Designing a minibinder for an ArsR family regulator

A tyrosine set among leucines marks the largely helical binding site on this target, a DNA-binding transcriptional regulator of the ArsR family from Thermomonosporaceae. All structures and outcomes here come from computation, and none has been checked by experiment.

Target: MPDQATGGPREAAQLGCGAAVEPPSEKLREFLKGLASEQRQQMLELFAGGVELTVGTVAERLGIGQSNASQQLALLRRGGLLTSRKDGKQVRYRVDTLAVERSLTELQNYLRTCCPPSDTGDG

Starting binder: NPFEVLDEYINNLKLYFSGKISKETLKKLQKEVNKKYKKELKELAEKYGENLEEYAEELAEEYKEKGGHSDEYAEVLYIAFLILGRSIKALSQ

Co-folded model of the target and the binder:
């Protein structure tokens, strides 16, 4: 029968370095890019409690231009952090709760398979 | 293990985004994670100094040099460490 239970230093080292780790999905990368800005993290906080906000309201609350706010909101939507709906001629954004939960779960799983560098102190 | 710290932060974020806890409760839980892992966070700060942005720049240089599959791996680590660093900064206050 196969020896599936073997756990040697080589196997631990493979799990600890990127060569054995699957690349992140495109959705996970877009999610992380959405979160990679302190401004976008602050912008996301505006949506706490499930509120819906327009581009203009976000721009006003952050003290930024509407064009800039629109671009940043689109990045958050592309990353699955926000979803939008039409409201007349305006677009309203809100947190995409299910997509965020799925992306956070995927990030968590990815990080659990990525061990820290394991070769410290091993001569 | 610094990834254990990230794991707990992510668990609390999942509760927050699913609506099970408030923003104030999230901040409290993240502070409790920092207390729980004070040793690991101190070791991270000592290893990389107090400048996690310098570590993120070093990772970005590694990302640039490796290309291919290593680019995606380095990108995830870079962003995960930025999230960790900002959590540490928020809790220093």
């Amino acid at each position: 029968m196969p020896d599936q239970a073997t756990g040697g230093p080589r196997e631990a080292a493979q799990l600890g370095c990127g060569a054995a780790v699957e690349p992140p999905s495109e959705k996970l990368r877009e999610f992380l890019k959405g979160l990679a800005s302190e401004q976008r993290q602050q912008m996301l906080e505006l949506f706490a409690g499930g509120v819906e906000l327009t581009v203009g309201t976000v721009a006003e609350r952050l003290g930024i231009g509407q064009s800039n706010a629109s671009q940043q909101l689109a990045l958050l939507r592309r990353g699955g952090l926000l979803t939008s709906r039409k409201d007349g001629k305006q677009v309203r954004y809100r947190v995409d709760t299910l997509a965020v939960e799925r992306s956070l779960t995927e990030l968590q799983n990815y990080l659990r398979t990525c061990c820290p560098p394991s070769d410290t102190g091993d001569g | 293990n610094p990834f254990e710290v990230l794991d707990e932060y992510i668990n609390n974020l999942k509760l927050y985004f699913s609506g099970k806890i408030s923003k104030e409760t999230l901040k409290k839980l993240q502070k409790e994670v920092n207390k729980k892992y004070k040793k690991e966070l101190k070791e991270l700060a000592e290893k990389y100094g107090e400048n996690l942005e310098e570590y993120a720049e070093e990772l970005a240089e590694e990302y640039k040099e490796k290309g291919g599959h290593s680019d995606e791996y380095a990108e995830v680590l870079y962003i995960a460490f930025l999230i960790l660093g900002r959590s540490i900064k928020a809790l220093s206050q």

At the outset, binder helix 1 runs along target L104, Q108 and L111, while helix 4 meets target L32 and that tyrosine, Y110. Each step makes replacements in the binder and is compared with the best design so far.

What does H69→L/E72→D do, in a loop and nearby helix 4? Prediction: the design ranks about the same and is set aside. Leucine reaches target C17, where histidine had no steady partner. Aspartate stays against target P24 and turns the contact with R29 into a salt bridge, but binder Y73 loses target V21.

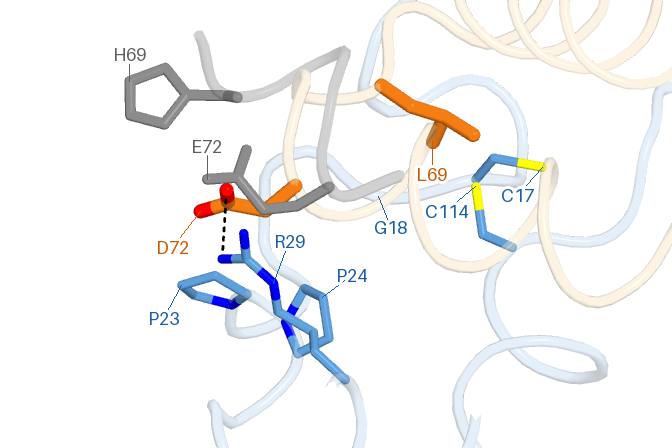
E72→D and H69→L near target C17, P24 and R29, with old side chains gray, new ones orange and target residues blue. The close-ups each come from a single predicted structure, whose polar contacts are dashed; the discussion ignores those that don't recur across predictions.

Can helix 4 take smaller side chains, with V76→A/I79→V? Prediction: the ranking holds level, and neither is adopted. Alanine keeps target L32 and Y110 but gives up P24, while V79 adds L35 and A36 to L32. The binder shifts and helix 1 loses some hydrophobic contacts, perhaps offsetting the gains.

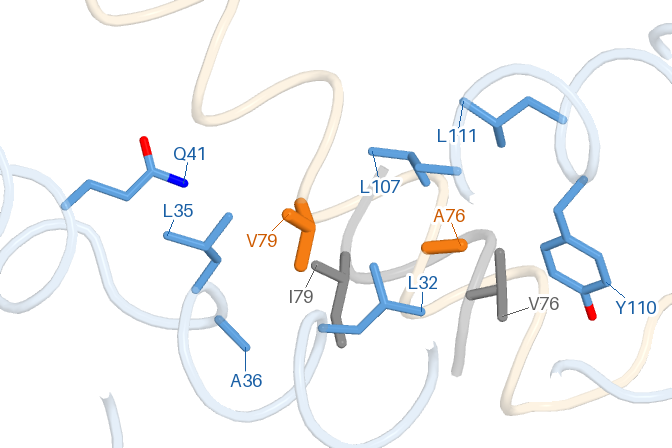
V76→A and I79→V beside target L32, L35, A36 and Y110.

How about K14→R/V76→T, in helices 1 and 4? Prediction: no real change, so the starting design stays. Arginine preserves the hydrogen bonds to target T105 and Q108 and adds a salt bridge to E101. Threonine loses target P24, and binder N11 loses its hydrogen bond to target Q108.

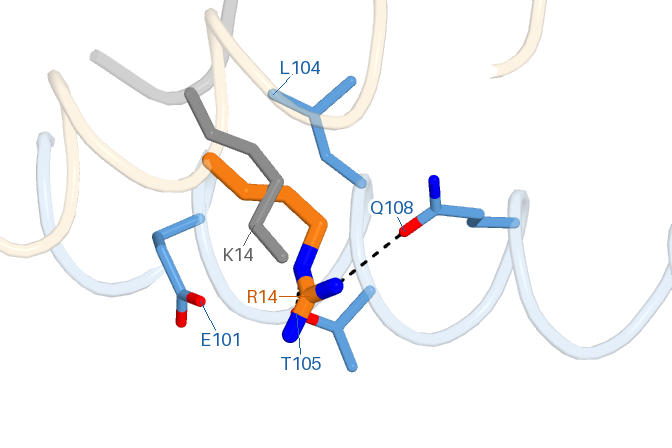
K14→R with target E101, L104, T105 and Q108.

What follows from F17→W in helix 1 and two helix 4 replacements, E75→F/I79→V? Prediction: this is expected to be a stronger binder, and all three carry forward. As the binder shifts, tryptophan keeps target L44, V95 and V100, though a backbone hydrogen bond to T97 goes. F75 trades a salt bridge with target K33 for nonpolar contact with L32, K33 and A36, and V79 again reaches L35 and A36. Wider hydrophobic coverage may explain the gain, but no single replacement can be credited.

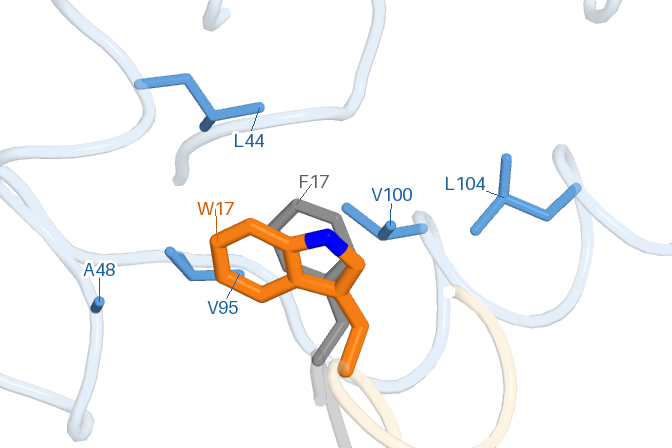
F17→W among target L44, A48, V95 and V100.

Where does K14→R/Y73→F, in helices 1 and 4, lead? Prediction: it ranks worse and is dropped. Arginine keeps the hydrogen bonds to target T105 and Q108, but lies less closely against T105 and makes no E101 salt bridge this time. Without its hydroxyl, ring 73 retains target C114 and loses Y110. Since arginine was tolerated earlier, the ring change is a plausible, unproven cause.

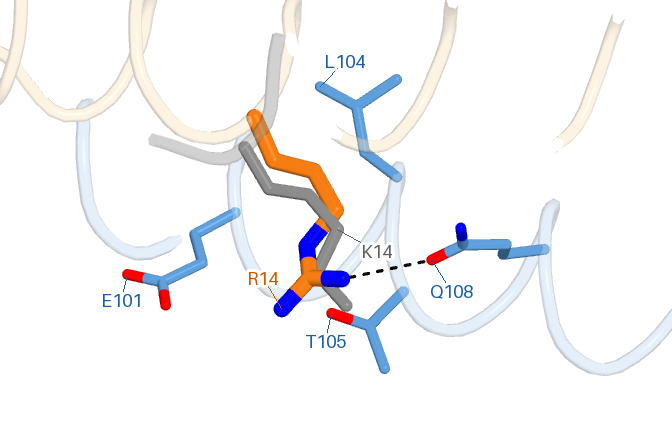
K14→R beside target L104, T105 and Q108.

What happens with F3→L/L82→N, in helices 1 and 4? Prediction: the ranking is essentially unchanged, and neither is kept. Leucine touches target C115 as phenylalanine did. Polar N82 gives up target A36 and binder V79 loses target L35 and A36, while binder W17 gains target E45.

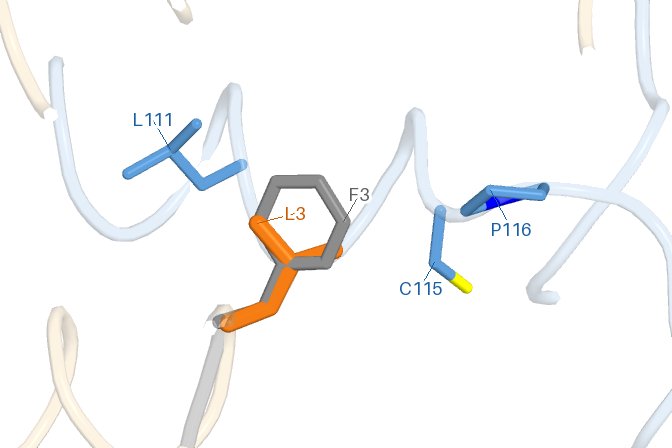
F3→L near target L111, C115 and P116.

Now consider K14→L/K89→D, again in helices 1 and 4: how does it fare? Prediction: a weaker binder is expected, and the pair is discarded. Leucine touches target E101 and L104 but cannot make lysine's hydrogen bonds to T105 and Q108. Aspartate loses the salt bridge with target E38, whose charge it shares. Either loss could matter.

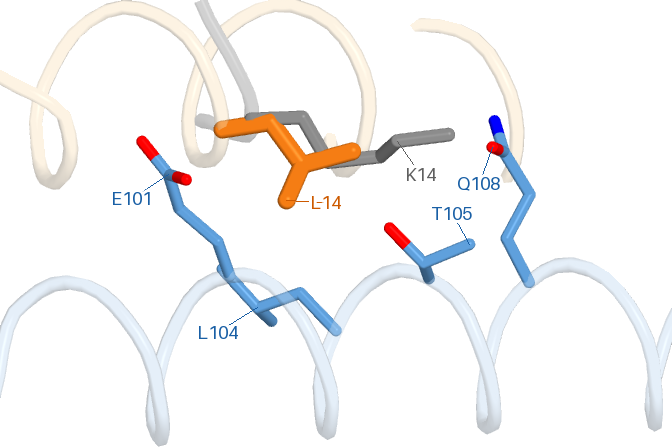
K14→L with target E101, L104, T105 and Q108.

What about I10→L/G67→F, in helices 1 and 3? Prediction: the design ranks far better, and both carry forward. Leucine holds target L107 and Q108 while releasing L104. Glycine only grazed target G18 and A19, whereas phenylalanine rests against C17 and G18. Binder H69 also gains a hydrogen bond to the backbone of target C17. Engaging this loop may be the benefit, though L10's share cannot be separated.

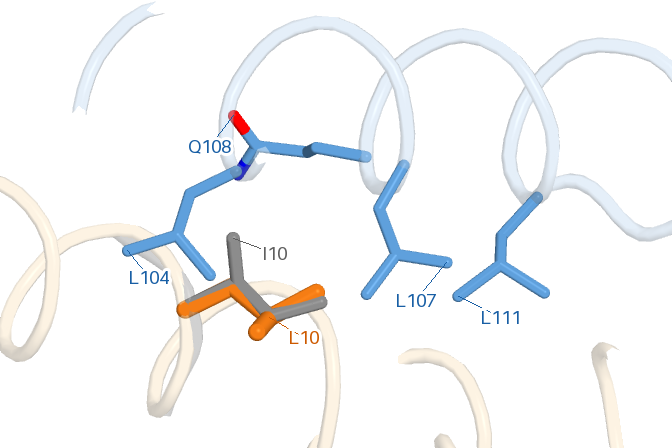
I10→L beside target L104, L107, Q108 and L111.

How does E72→D/A90→I, at opposite ends of helix 4, turn out? Prediction: it ranks better and becomes the best design so far. Aspartate keeps the salt bridge to target R29 and adds contact with P24. Isoleucine reaches target E45, where alanine had no steady contact. E72→D brought no gain alongside H69→L, so I90 may contribute, although the surrounding design has also changed.

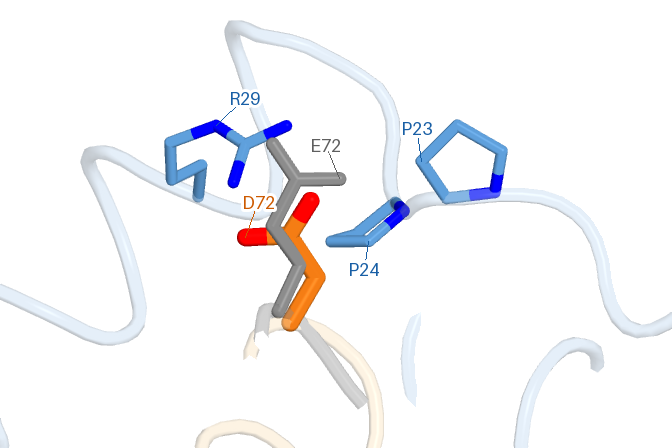
E72→D next to target P23, P24 and R29.

What comes of F3→M in helix 1 with V76→K/A80→S in helix 4? Prediction: the expected binding is much weaker, and none is retained. Methionine moves from target P116 to L111, which serine, like alanine, only brushes. Lysine keeps target Y110 but loses P24 and L32. A long, charged side chain probably suits this hydrophobic spot poorly.

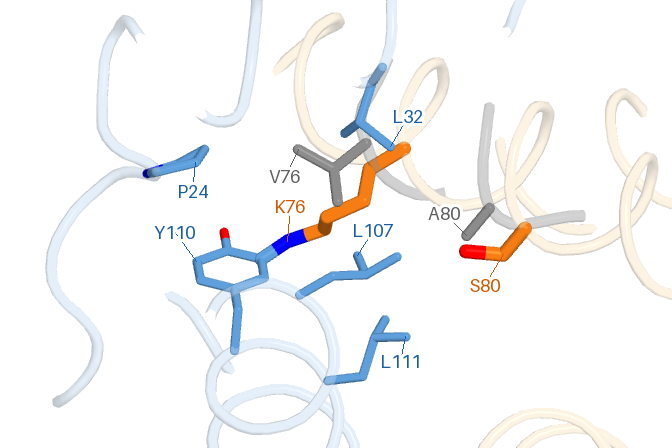
V76→K and A80→S near target P24, L32, Y110 and L111.

And W17→F/I83→L, in helices 1 and 4? Prediction: the ranking falls sharply, so both are dropped. The smaller ring keeps target V95 and V100 and gains L104, but loses L44, E45 and A48. Leucine still meets target L35 and adds Q41. Reduced coverage at position 17 is a likely contributor.

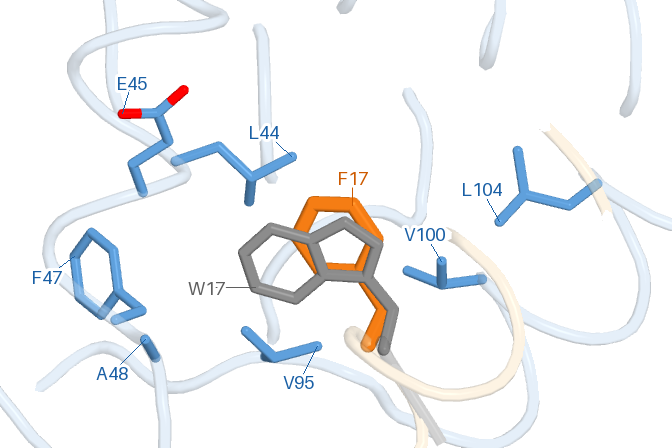
W17→F among target L44, E45, A48, V95 and V100.

What if the loop and helix 4 both take leucine, with H69→L/I83→L? Prediction: this ranks worse and is not kept. Residue 69 swaps target V21 for G18. L83 retains target L35, but binder V79 loses target L35 and A36, and binder L82 loses target S37. Leucine's different branching may unsettle helix 4, though the loop replacement could also be responsible.

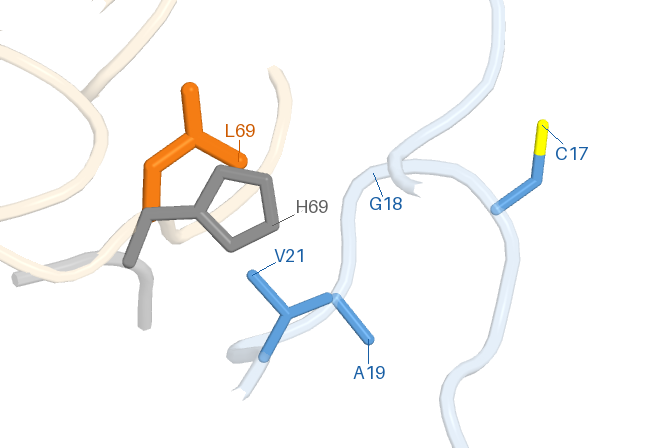
H69→L near target C17, G18, A19 and V21.

How does helix 4 respond to V76→F/I83→M? Prediction: it makes a much weaker binder, and both are discarded. Phenylalanine adds target L28, R29 and L107 to valine's P24, L32 and Y110, while methionine only skims L35 and Q41. Binder L6, W17 and H69 each lose a contact. The ring may crowd the interface, so touching more residues need not help.

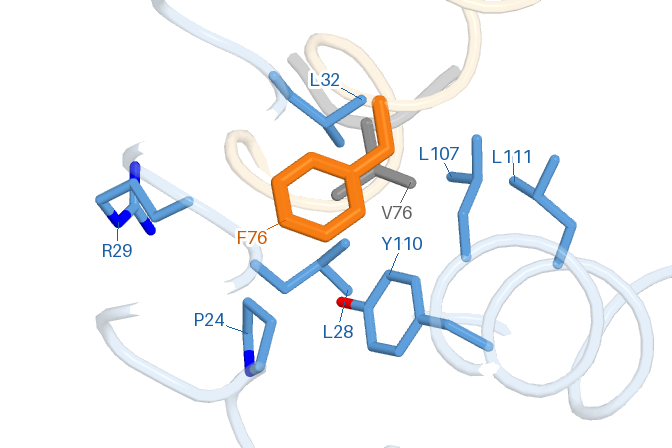
V76→F surrounded by target P24, L28, R29, L32, L107 and Y110.

What is the effect of F3→W/L10→H in helix 1 with I83→V in helix 4? Prediction: the design ranks far worse and is set aside. The original side chains met target P116, L107 with Q108, and L35, respectively. The variant cannot be placed reliably, so its contacts offer no explanation. Polar histidine beside target L107 is one suspect.

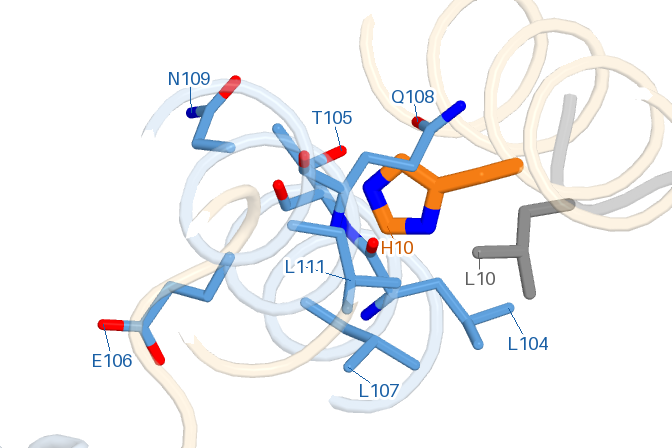
L10→H laid onto the earlier design's pose, near target L104, L107, Q108 and L111.

Where does F3→N in helix 1, with V76→L/I90→L in helix 4, leave the design? Prediction: it ranks much worse, and all three are dropped. The binder shifts, and asparagine exchanges target P116 for a hydrogen bond to L111's backbone. L76 keeps target L32 and gains R29 but loses P24 and Y110, while L90 loses E45. Position 76 again seems ill suited to a larger side chain.

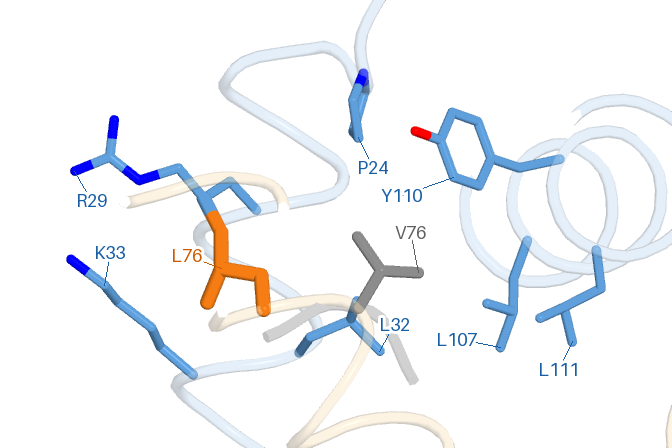
V76→L with target P24, R29, L32 and Y110.

How does W17→F/H69→L, in helix 1 and the loop, compare? Prediction: much weaker binding is expected, and neither is adopted. Phenylalanine holds target L44 and V100 but loses E45, A48 and V95. Leucine leaves target V21 and hardly reaches G18. H69→L was tolerated in the starting design, so tryptophan's loss is the stronger suspect, though histidine may matter more with F67 present.

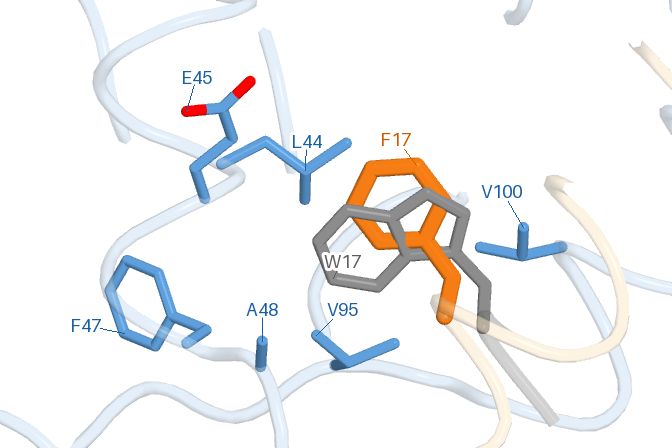
W17→F beside target L44, E45, A48, V95 and V100.

The best design overall carries I10→L/F17→W/G67→F/E72→D/E75→F/I79→V/A90→I. It ranks far better than the start, and its interface is predicted with confidence.

Final binder: NPFEVLDEYLNNLKLYWSGKISKETLKKLQKEVNKKYKKELKELAEKYGENLEEYAEELAEEYKEKFGHSDDYAFVLYVAFLILGRSIKILSQ

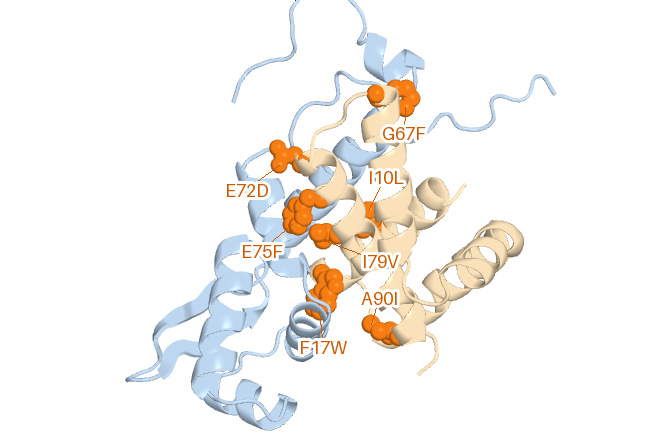
The final complex, with the target pale blue, the binder pale orange and side chains that differ from the start as orange spheres.

The predictions favor hydrophobic side chains of the right size. On helix 1, that means tryptophan at 17 across target L44, A48, V95 and V100, and leucine at 10 against target L107. On helix 4, they favor F75 and V79 over target L32 and A36, a small residue at 76 beside target Y110, and isoleucines at 83 and 90 against target L35 and E45. Binder F67 and H69 cover the target loop around G18 and V21, and binder Y73 meets target Y110 and C114.

Around these, the favored design keeps polar partners: binder D7, N11 and K14 for target Q108, an acid at 72 for target R29, and bases at 86 and 89 for target E45 and E38. The predictions argue against shrinking binder W17, placing bulk or charge at 76, replacing I83, or giving up the polar contacts of K14 and K89. Because replacements always came in groups, each preference remains an inference.